Changes to a minibinder against a plasmid stabilization protein

The target was a plasmid stabilization protein from the Terrabacteria group.

Target sequence: MNHVNFTESARNDMFQIASFIMTDSGFKETALEYIKKLEVGILSLKNYPERGSIPRYKILRLQGYRILMIESHLVFYKINDQNKMVIVYRILHQKTAYFNFL

Starting binder sequence: MSSEEVVSKLSKKELKALRLAAKILYGVAVGDEFDEDLDKESIKVVKEIKKEQGLEDISDEELMAKYIDIGMEHFDYLSKVFSQ

This is the structural model for those sequences.
């Protein structure tokens, strides 16, 4: 069983997600319920560290990233087999806006 | 440091690397299909930055990690600035 650790950035991402949902919905309980769903899904990595997909882009894959989708968010994490750890680096919104990049 | 300050300190090639990193992250976030040309171009730009800055001793992956990290940290800002 792996330990799941969050970077400071990942903890901040969780806080920002909760803040956004509170502002958008007007309800603290809605934000807390969503955060619980994220946490439950992320903590499943204790037993199933390889359930996230391996990205095809070399710049992500060669750094060791795996990506787990939970609700509307993508969890970027890495597995440290030597220490039996999963490290969550960032939690990004699946779809922020529809636009063309140049 | 603010997103604007981070971007203002980057060279033209570094801004290109960051644009490519942001484009990759955005594509992943919206579920776009893998873009092999985008993948190759990101590595090519990193090699150019290494020559420009005299960083040939570090790996391409290590230098690109810098722009991925910036891209993740400032994702919302960069999505707006680079969209057109």
């Amino acid at each position: 069983m792996n330990h799941v650790n969050f970077t400071e950035s990942a903890r901040n991402d969780m806080f920002q997600i909760a803040s956004f949902i509170m502002t958008d919905s007007g309800f603290k309980e809605t934000a807390l319920e969503y955060i619980k769903k994220l946490e439950v899904g992320i903590l499943s990595l204790k037993n199933y560290p390889e359930r996230g997909s391996i990205p095809r882009y070399k710049i992500l894959r060669l750094q060791g990233y795996r990506i787990l989708m939970i609700e509307s968010h993508l969890v970027f994490y890495k597995i440290n087999d030597q220490n039996k750890m999963v490290i969550v680096y960032r939690i990004l919104h699946q779809k922020t806006a529809y636009f063309n990049f140049l | 440091m603010s997103s604007e300050e981070v971007v203002s300190k980057l060279s033209k090639k570094e801004l290109k690397a960051l644009r490519l990193a942001a484009k990759i992250l955005y594509g992943v976030a919206v579920g776009d299909e893998f873009d092999e040309d985008l993948d190759k171009e990101s590595i090519k730009v990193v090699k150019e930055i290494k020559k420009e800055q005299g960083l040939e001793d570090i790996s391409d992956e290590e230098l690109m990690a810098k722009y991925i990290d910036i891209g993740m940290e400032h994702f919302d800002y960069l999505s707006k600035v680079f969209s057109q």

All structures and binding effects described here were predicted by computation, not measured.

1. The first trial combined L25M, V28A and D76E. Binder L25 had rested on target F76 and V28 on target Y57, while D76 had no steady partner. Predicted affinity was much lower than for the starting design. M25 met target F99, A28 only grazed the surface, and E76 paired with target R90 but approached its like-charged D13. Binder Y26 also lost its hydrogen bonds, so a loosened helix 2 may have been responsible.

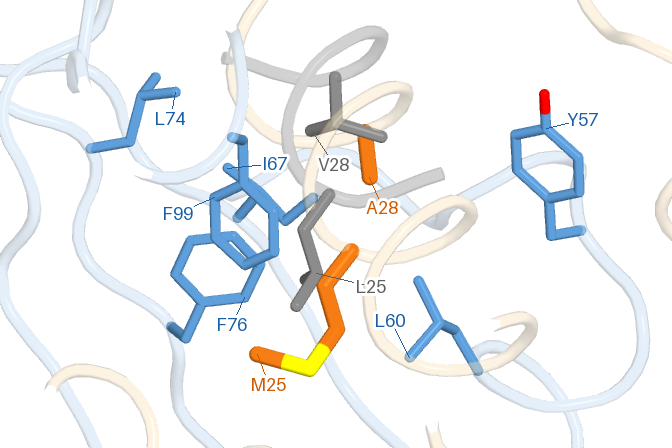
V28A and L25M near target Y57, F76 and F99, with old side chains gray, new ones orange and target residues blue. Throughout, dashed lines are the polar contacts of just the one model drawn; the text counts only contacts that most of the models share.

2. Next came A29H, M72Y and S79L. Binder A29 and S79 had made only glancing contacts, whereas M72 lay against target Y65, F76 and R90. Predicted affinity fell sharply. No reliable complex emerged; the larger side chains may have crowded the interface.

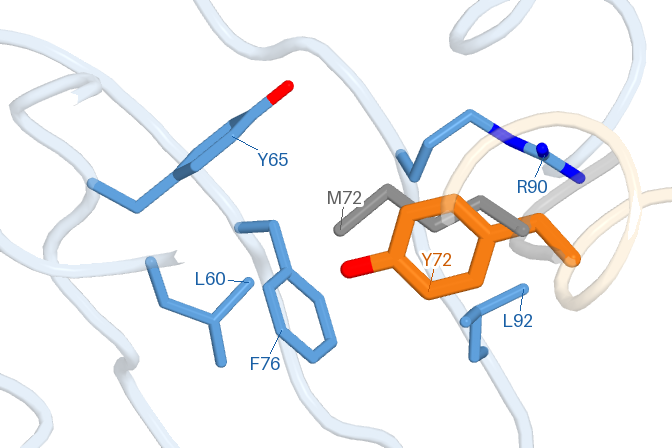
M72Y beside target Y65, F76 and R90.

3. K23V, M72E and S83L replaced residues touching target F101, the Y65/F76/R90 patch and F99, respectively. The result was a far lower predicted affinity. The binder could not be placed with confidence. Burying a carboxylate against aromatic rings was a plausible cost, though not an isolated one.

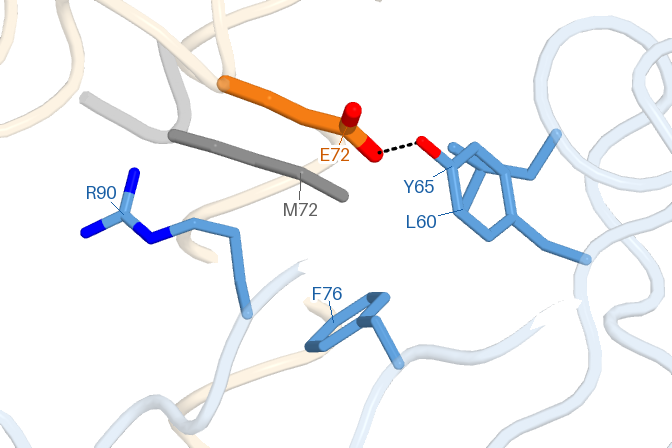
M72E with target Y65, F76 and R90.

4. F34Q removed a loop ring that had leaned on target R56 and Y57. Predicted affinity was about the same, and the change was not kept. Q34 merely brushed target Y57, and binder D35 lost its backbone hydrogen bond there. New helix 2 contacts may have compensated.

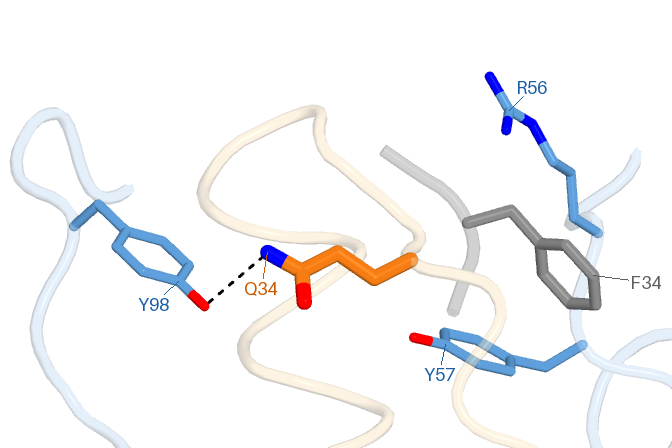
F34Q next to target R56 and Y57.

5. I24L, E73Y and S83Y were made together. Binder I24 had contacted target Y57 and I59, E73 had skimmed target R90, and S83 had met target F99. Predicted affinity was lower. L24 traded target I59 for L60, neither tyrosine found a firm seat, and binder Y26 again lost its hydrogen bonds, which possibly contributed.

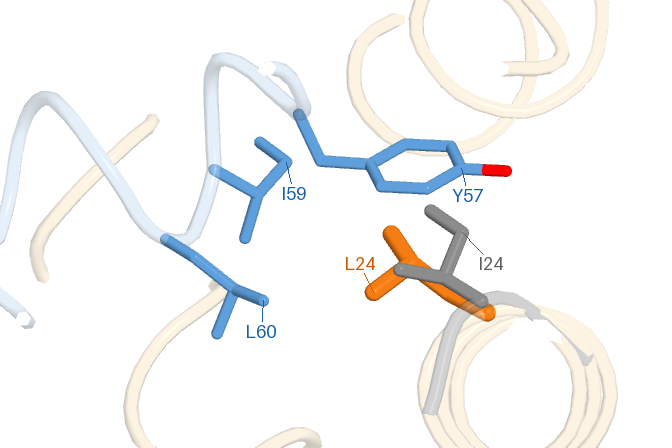
I24L among target Y57, I59 and L60.

6. D35M altered a loop residue whose backbone hydrogen-bonded to target Y57. Predicted affinity dropped steeply. M35 settled against target R56 and Y57, apparently displacing binder F34, and the bond disappeared. Similar losses were tolerated in trial 4, so the contacts did not fully explain this result.

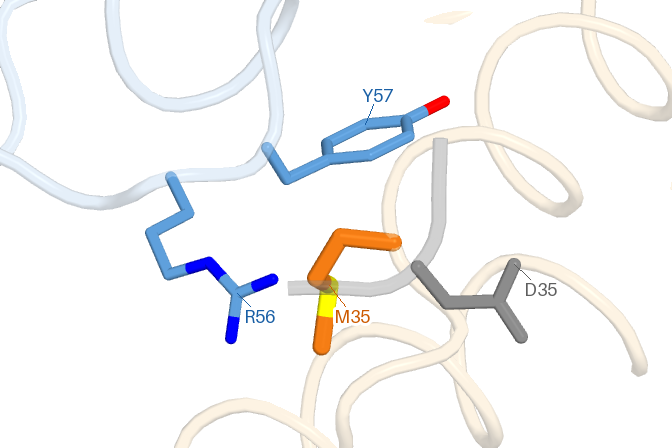
D35M beside target R56 and Y57.

7. A29V enlarged a helix 2 residue that had only just reached target L74, H93, Q94 and K95. Predicted affinity was higher, and this design became the running best. V29 sat against target L74, F76 and L92, probably filling a hydrophobic hollow that alanine had left open. Binder E61 and E73 also gained hydrogen bonds to target Q63 and S9.

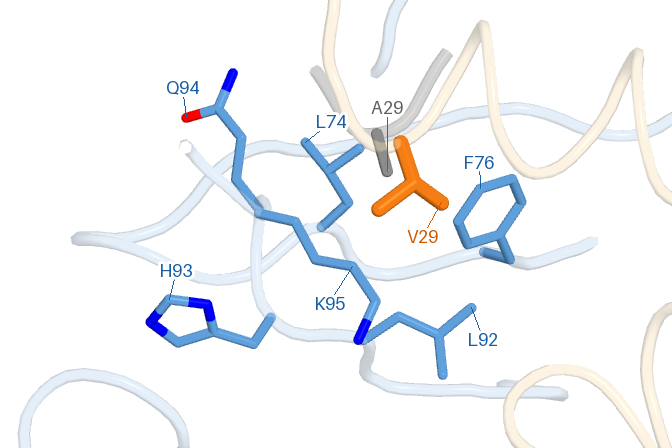
A29V among target L74, F76 and L92.

8. I24D put an acid where isoleucine had touched target Y57, I59 and L60. Against the new running best, predicted affinity was much lower. D24 hydrogen-bonded to the backbone of target R56 and Y57, and the binder moved. Those bonds presumably could not repay the cost of a charge on a nonpolar patch.

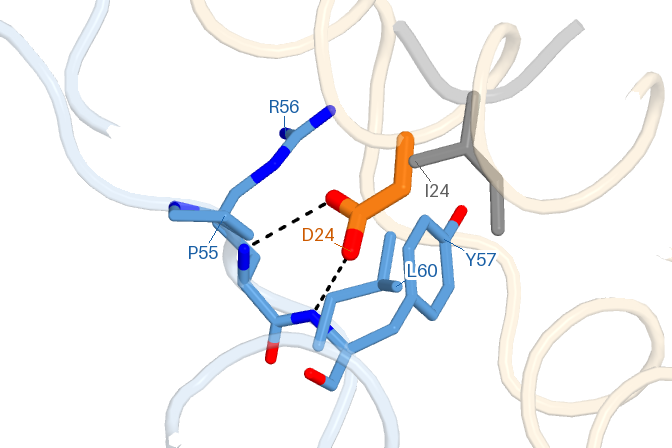
I24D near target P55, R56, Y57 and L60, with the old binder superimposed on the new pose.

9. F75V shrank a helix 4 side chain lying on target L92 and K95. This lowered predicted affinity. V75 retained only target L92, suggesting that it covered less surface than a ring could.

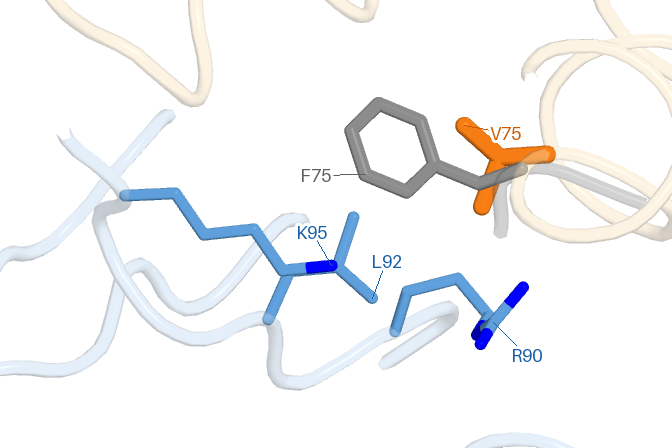
F75V with target R90, L92 and K95.

10. L25Y, V29Y and A65D followed. Binder L25 had touched target L60, V29 had occupied the target's L74/F76/L92 hollow, and A65 had grazed target Q63. Predicted affinity came out far lower. There was no dependable binding geometry; the tyrosines may have been too bulky, though the new charge could also have mattered.

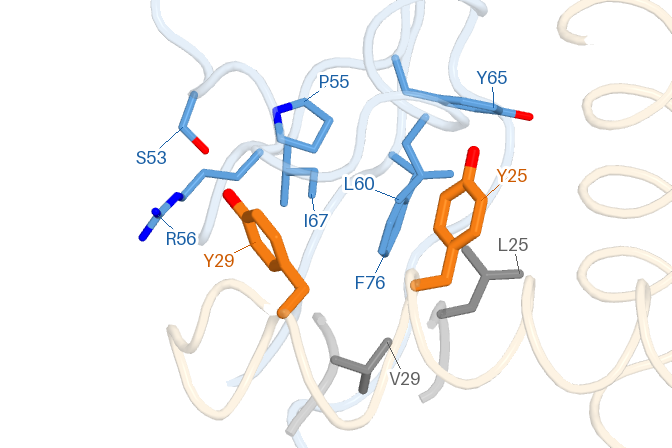
V29Y and L25Y near target L60, Y65, I67 and F76, with the variant superimposed on the earlier design's pose.

11. M72Y was now tried alone, replacing the methionine against target Y65, F76 and R90. Predicted affinity was much lower. Y72 kept those partners and added target L92, but binder L25, S42 and E73 lost interactions. The rigid ring probably fitted less well than the flexible methionine and disturbed the surrounding interface.

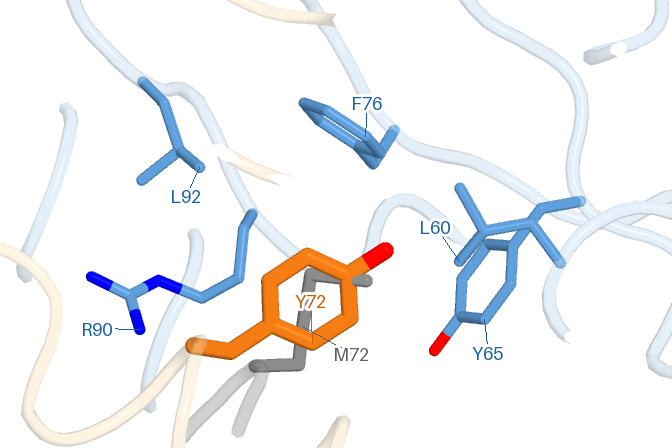
M72Y among target Y65, F76, R90 and L92.

12. D39Y replaced a helix 3 aspartate that lay against target Y57 and K58 and hydrogen-bonded to the latter's backbone. A large fall in predicted affinity followed. Y39 kept only target Y57, while binder I24 and S42 left target I59. Loss of the short polar anchor was the likely cause.

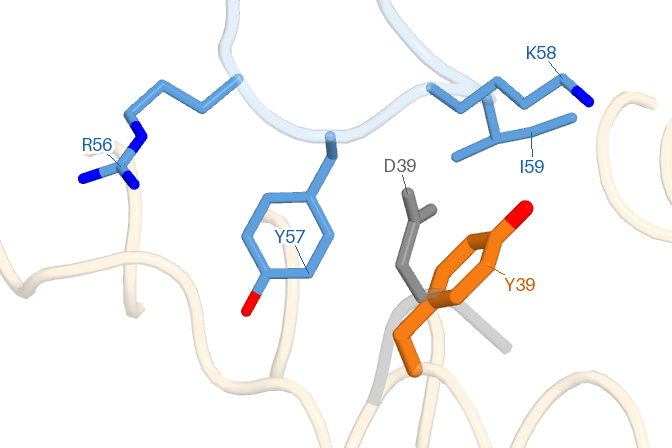
D39Y beside target Y57, K58 and I59.

13. Y26F, D35A and E73K changed residues that had hydrogen-bonded to the target: Y26 to F99, D35 to Y57, and E73 to S9 and R90. Predicted affinity was far lower. All those bonds vanished, F26 moved from target F99 and F101 to A97, and binder V29 lost target F76 and L92. Any of these losses could have contributed.

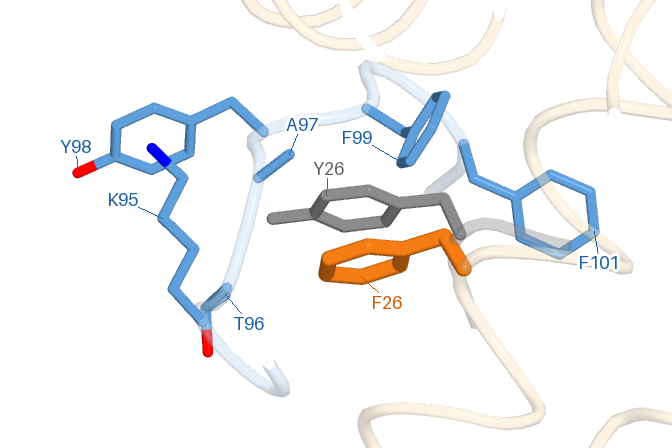
Y26F near target A97, F99 and F101.

14. F75Y added a hydroxyl to the ring touching target L92 and K95. Predicted affinity hardly moved, and the running best stood. Y75 held only target L92, as valine had, so ring size seemed more important than contact with target K95.

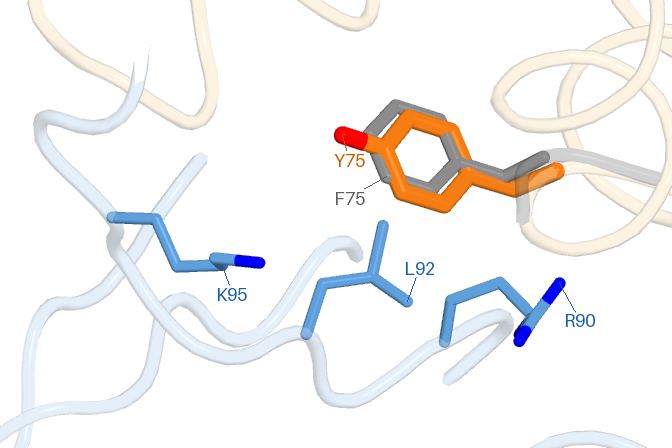
F75Y with target R90, L92 and K95.

15. V28M lengthened a side chain resting on target Y57 and F76. With predicted affinity essentially unchanged, valine stayed. M28 reached target Y57, L60 and I67, apparently exchanging one set of hydrophobic contacts for a comparable one.

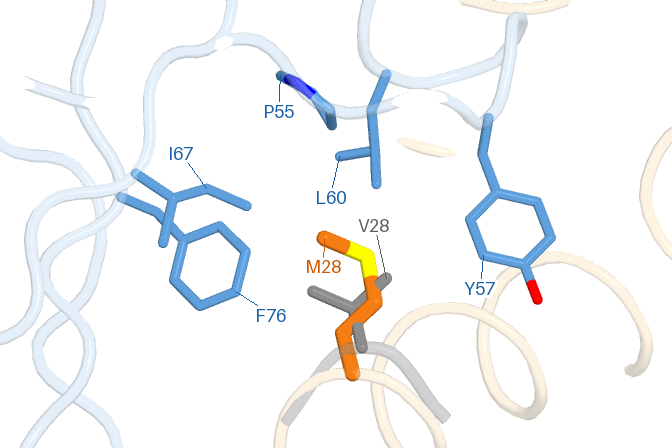
V28M among target Y57, L60, I67 and F76.

16. D39M returned to the aspartate bonded to the backbone of target K58. Predicted affinity was lower. M39 lay on target Y57 and I59 but, like tyrosine, lacked that hydrogen bond, which nonpolar contact seemingly could not replace.

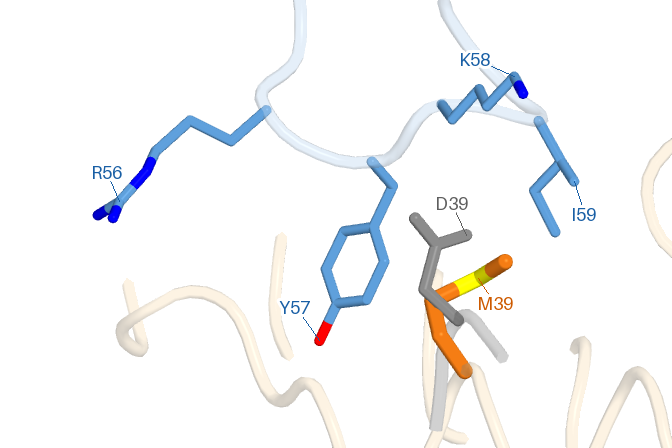
D39M beside target Y57, K58 and I59.

17. L25I, G27S and F34Y came together. Binder L25 had touched target L60, G27 had lacked a stable partner, and F34 had leaned on target R56 and Y57. Predicted affinity rose, and all three changes joined A29V in the running best. S27 nestled against target Y57 and hydrogen-bonded to it, Y34 kept the old ring's partners, and I25 only skimmed target F76 and L92. The serine's bond was a plausible source of the gain, but no variant isolated it.

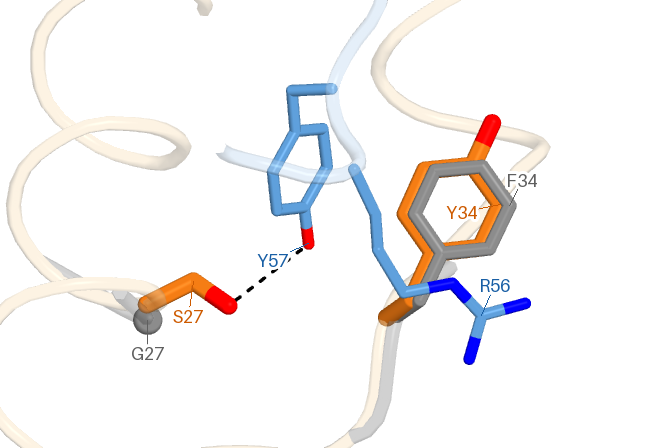
F34Y and G27S next to target R56 and Y57.

18. F75Y was repeated on this new background, where the phenylalanine contacted target L92. Predicted affinity stayed level, and the change was dropped. Y75 kept the same partner, so the hydroxyl appeared to add little.

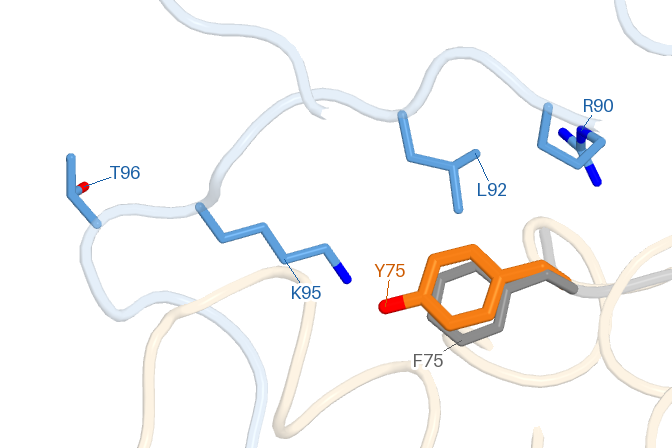
F75Y near target R90, L92, K95 and T96.

19. V7I, M64S and F75Y were combined. Binder V7 had no lasting target contact, M64 touched target I59, and F75 touched target L92. There was no appreciable difference in predicted affinity, so the running best remained. All three positions kept their contact patterns, suggesting some tolerance, although opposing effects could have cancelled.

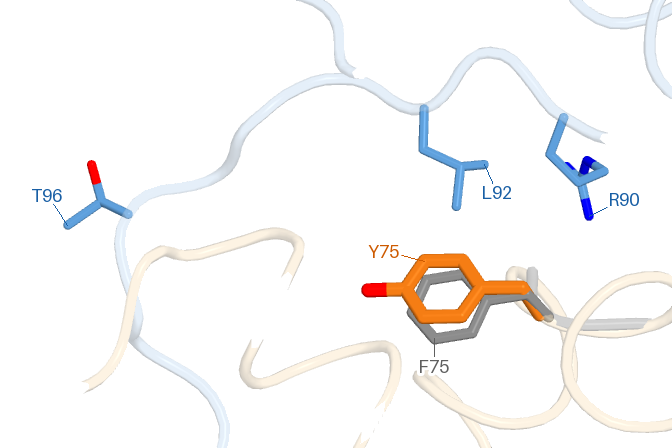
F75Y beside target R90, L92 and T96.

The overall best design carried L25I, G27S, A29V and F34Y. Its predicted affinity was much higher than that of the starting design, and its interface was modelled with confidence.

Final binder sequence: MSSEEVVSKLSKKELKALRLAAKIIYSVVVGDEYDEDLDKESIKVVKEIKKEQGLEDISDEELMAKYIDIGMEHFDYLSKVFSQ

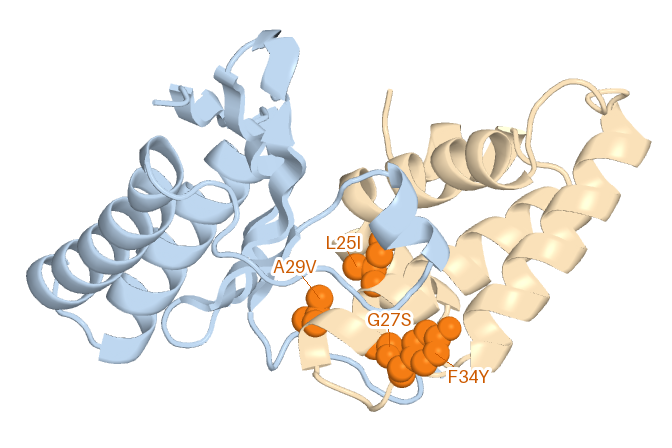
The whole final complex, with the target pale blue, the binder pale orange and side chains that differ from the start as orange spheres.

The predictions favored a binder whose helix 2 fitted closely against the target's hydrophobic surface. That meant isoleucine at 24 against target Y57, I59 and L60, valine or methionine at 28, and valine at 29 against target F76 and L92. Binder Y26 stayed against target F101, although its early hydrogen bonds were absent from the final model. Around target Y57, the preferred arrangement kept binder D35 and D39, the latter bonded to the backbone of target K58, and added S27, favored together with I25 and Y34. On helix 4, the predictions preferred a flexible methionine at 72 against target Y65, F76 and R90, and an aromatic ring at 75 against target L92.

They argued against an acid at binder position 24, methionine at 35, tyrosine or methionine at 39, tyrosine at 72 and valine at 75. Large rings at 29 and an acid at 72 also fared poorly, though only in combinations. Extra contact alone did not ensure higher predicted affinity: side chains apparently had to fit the available space and leave the polar anchor at 39 intact.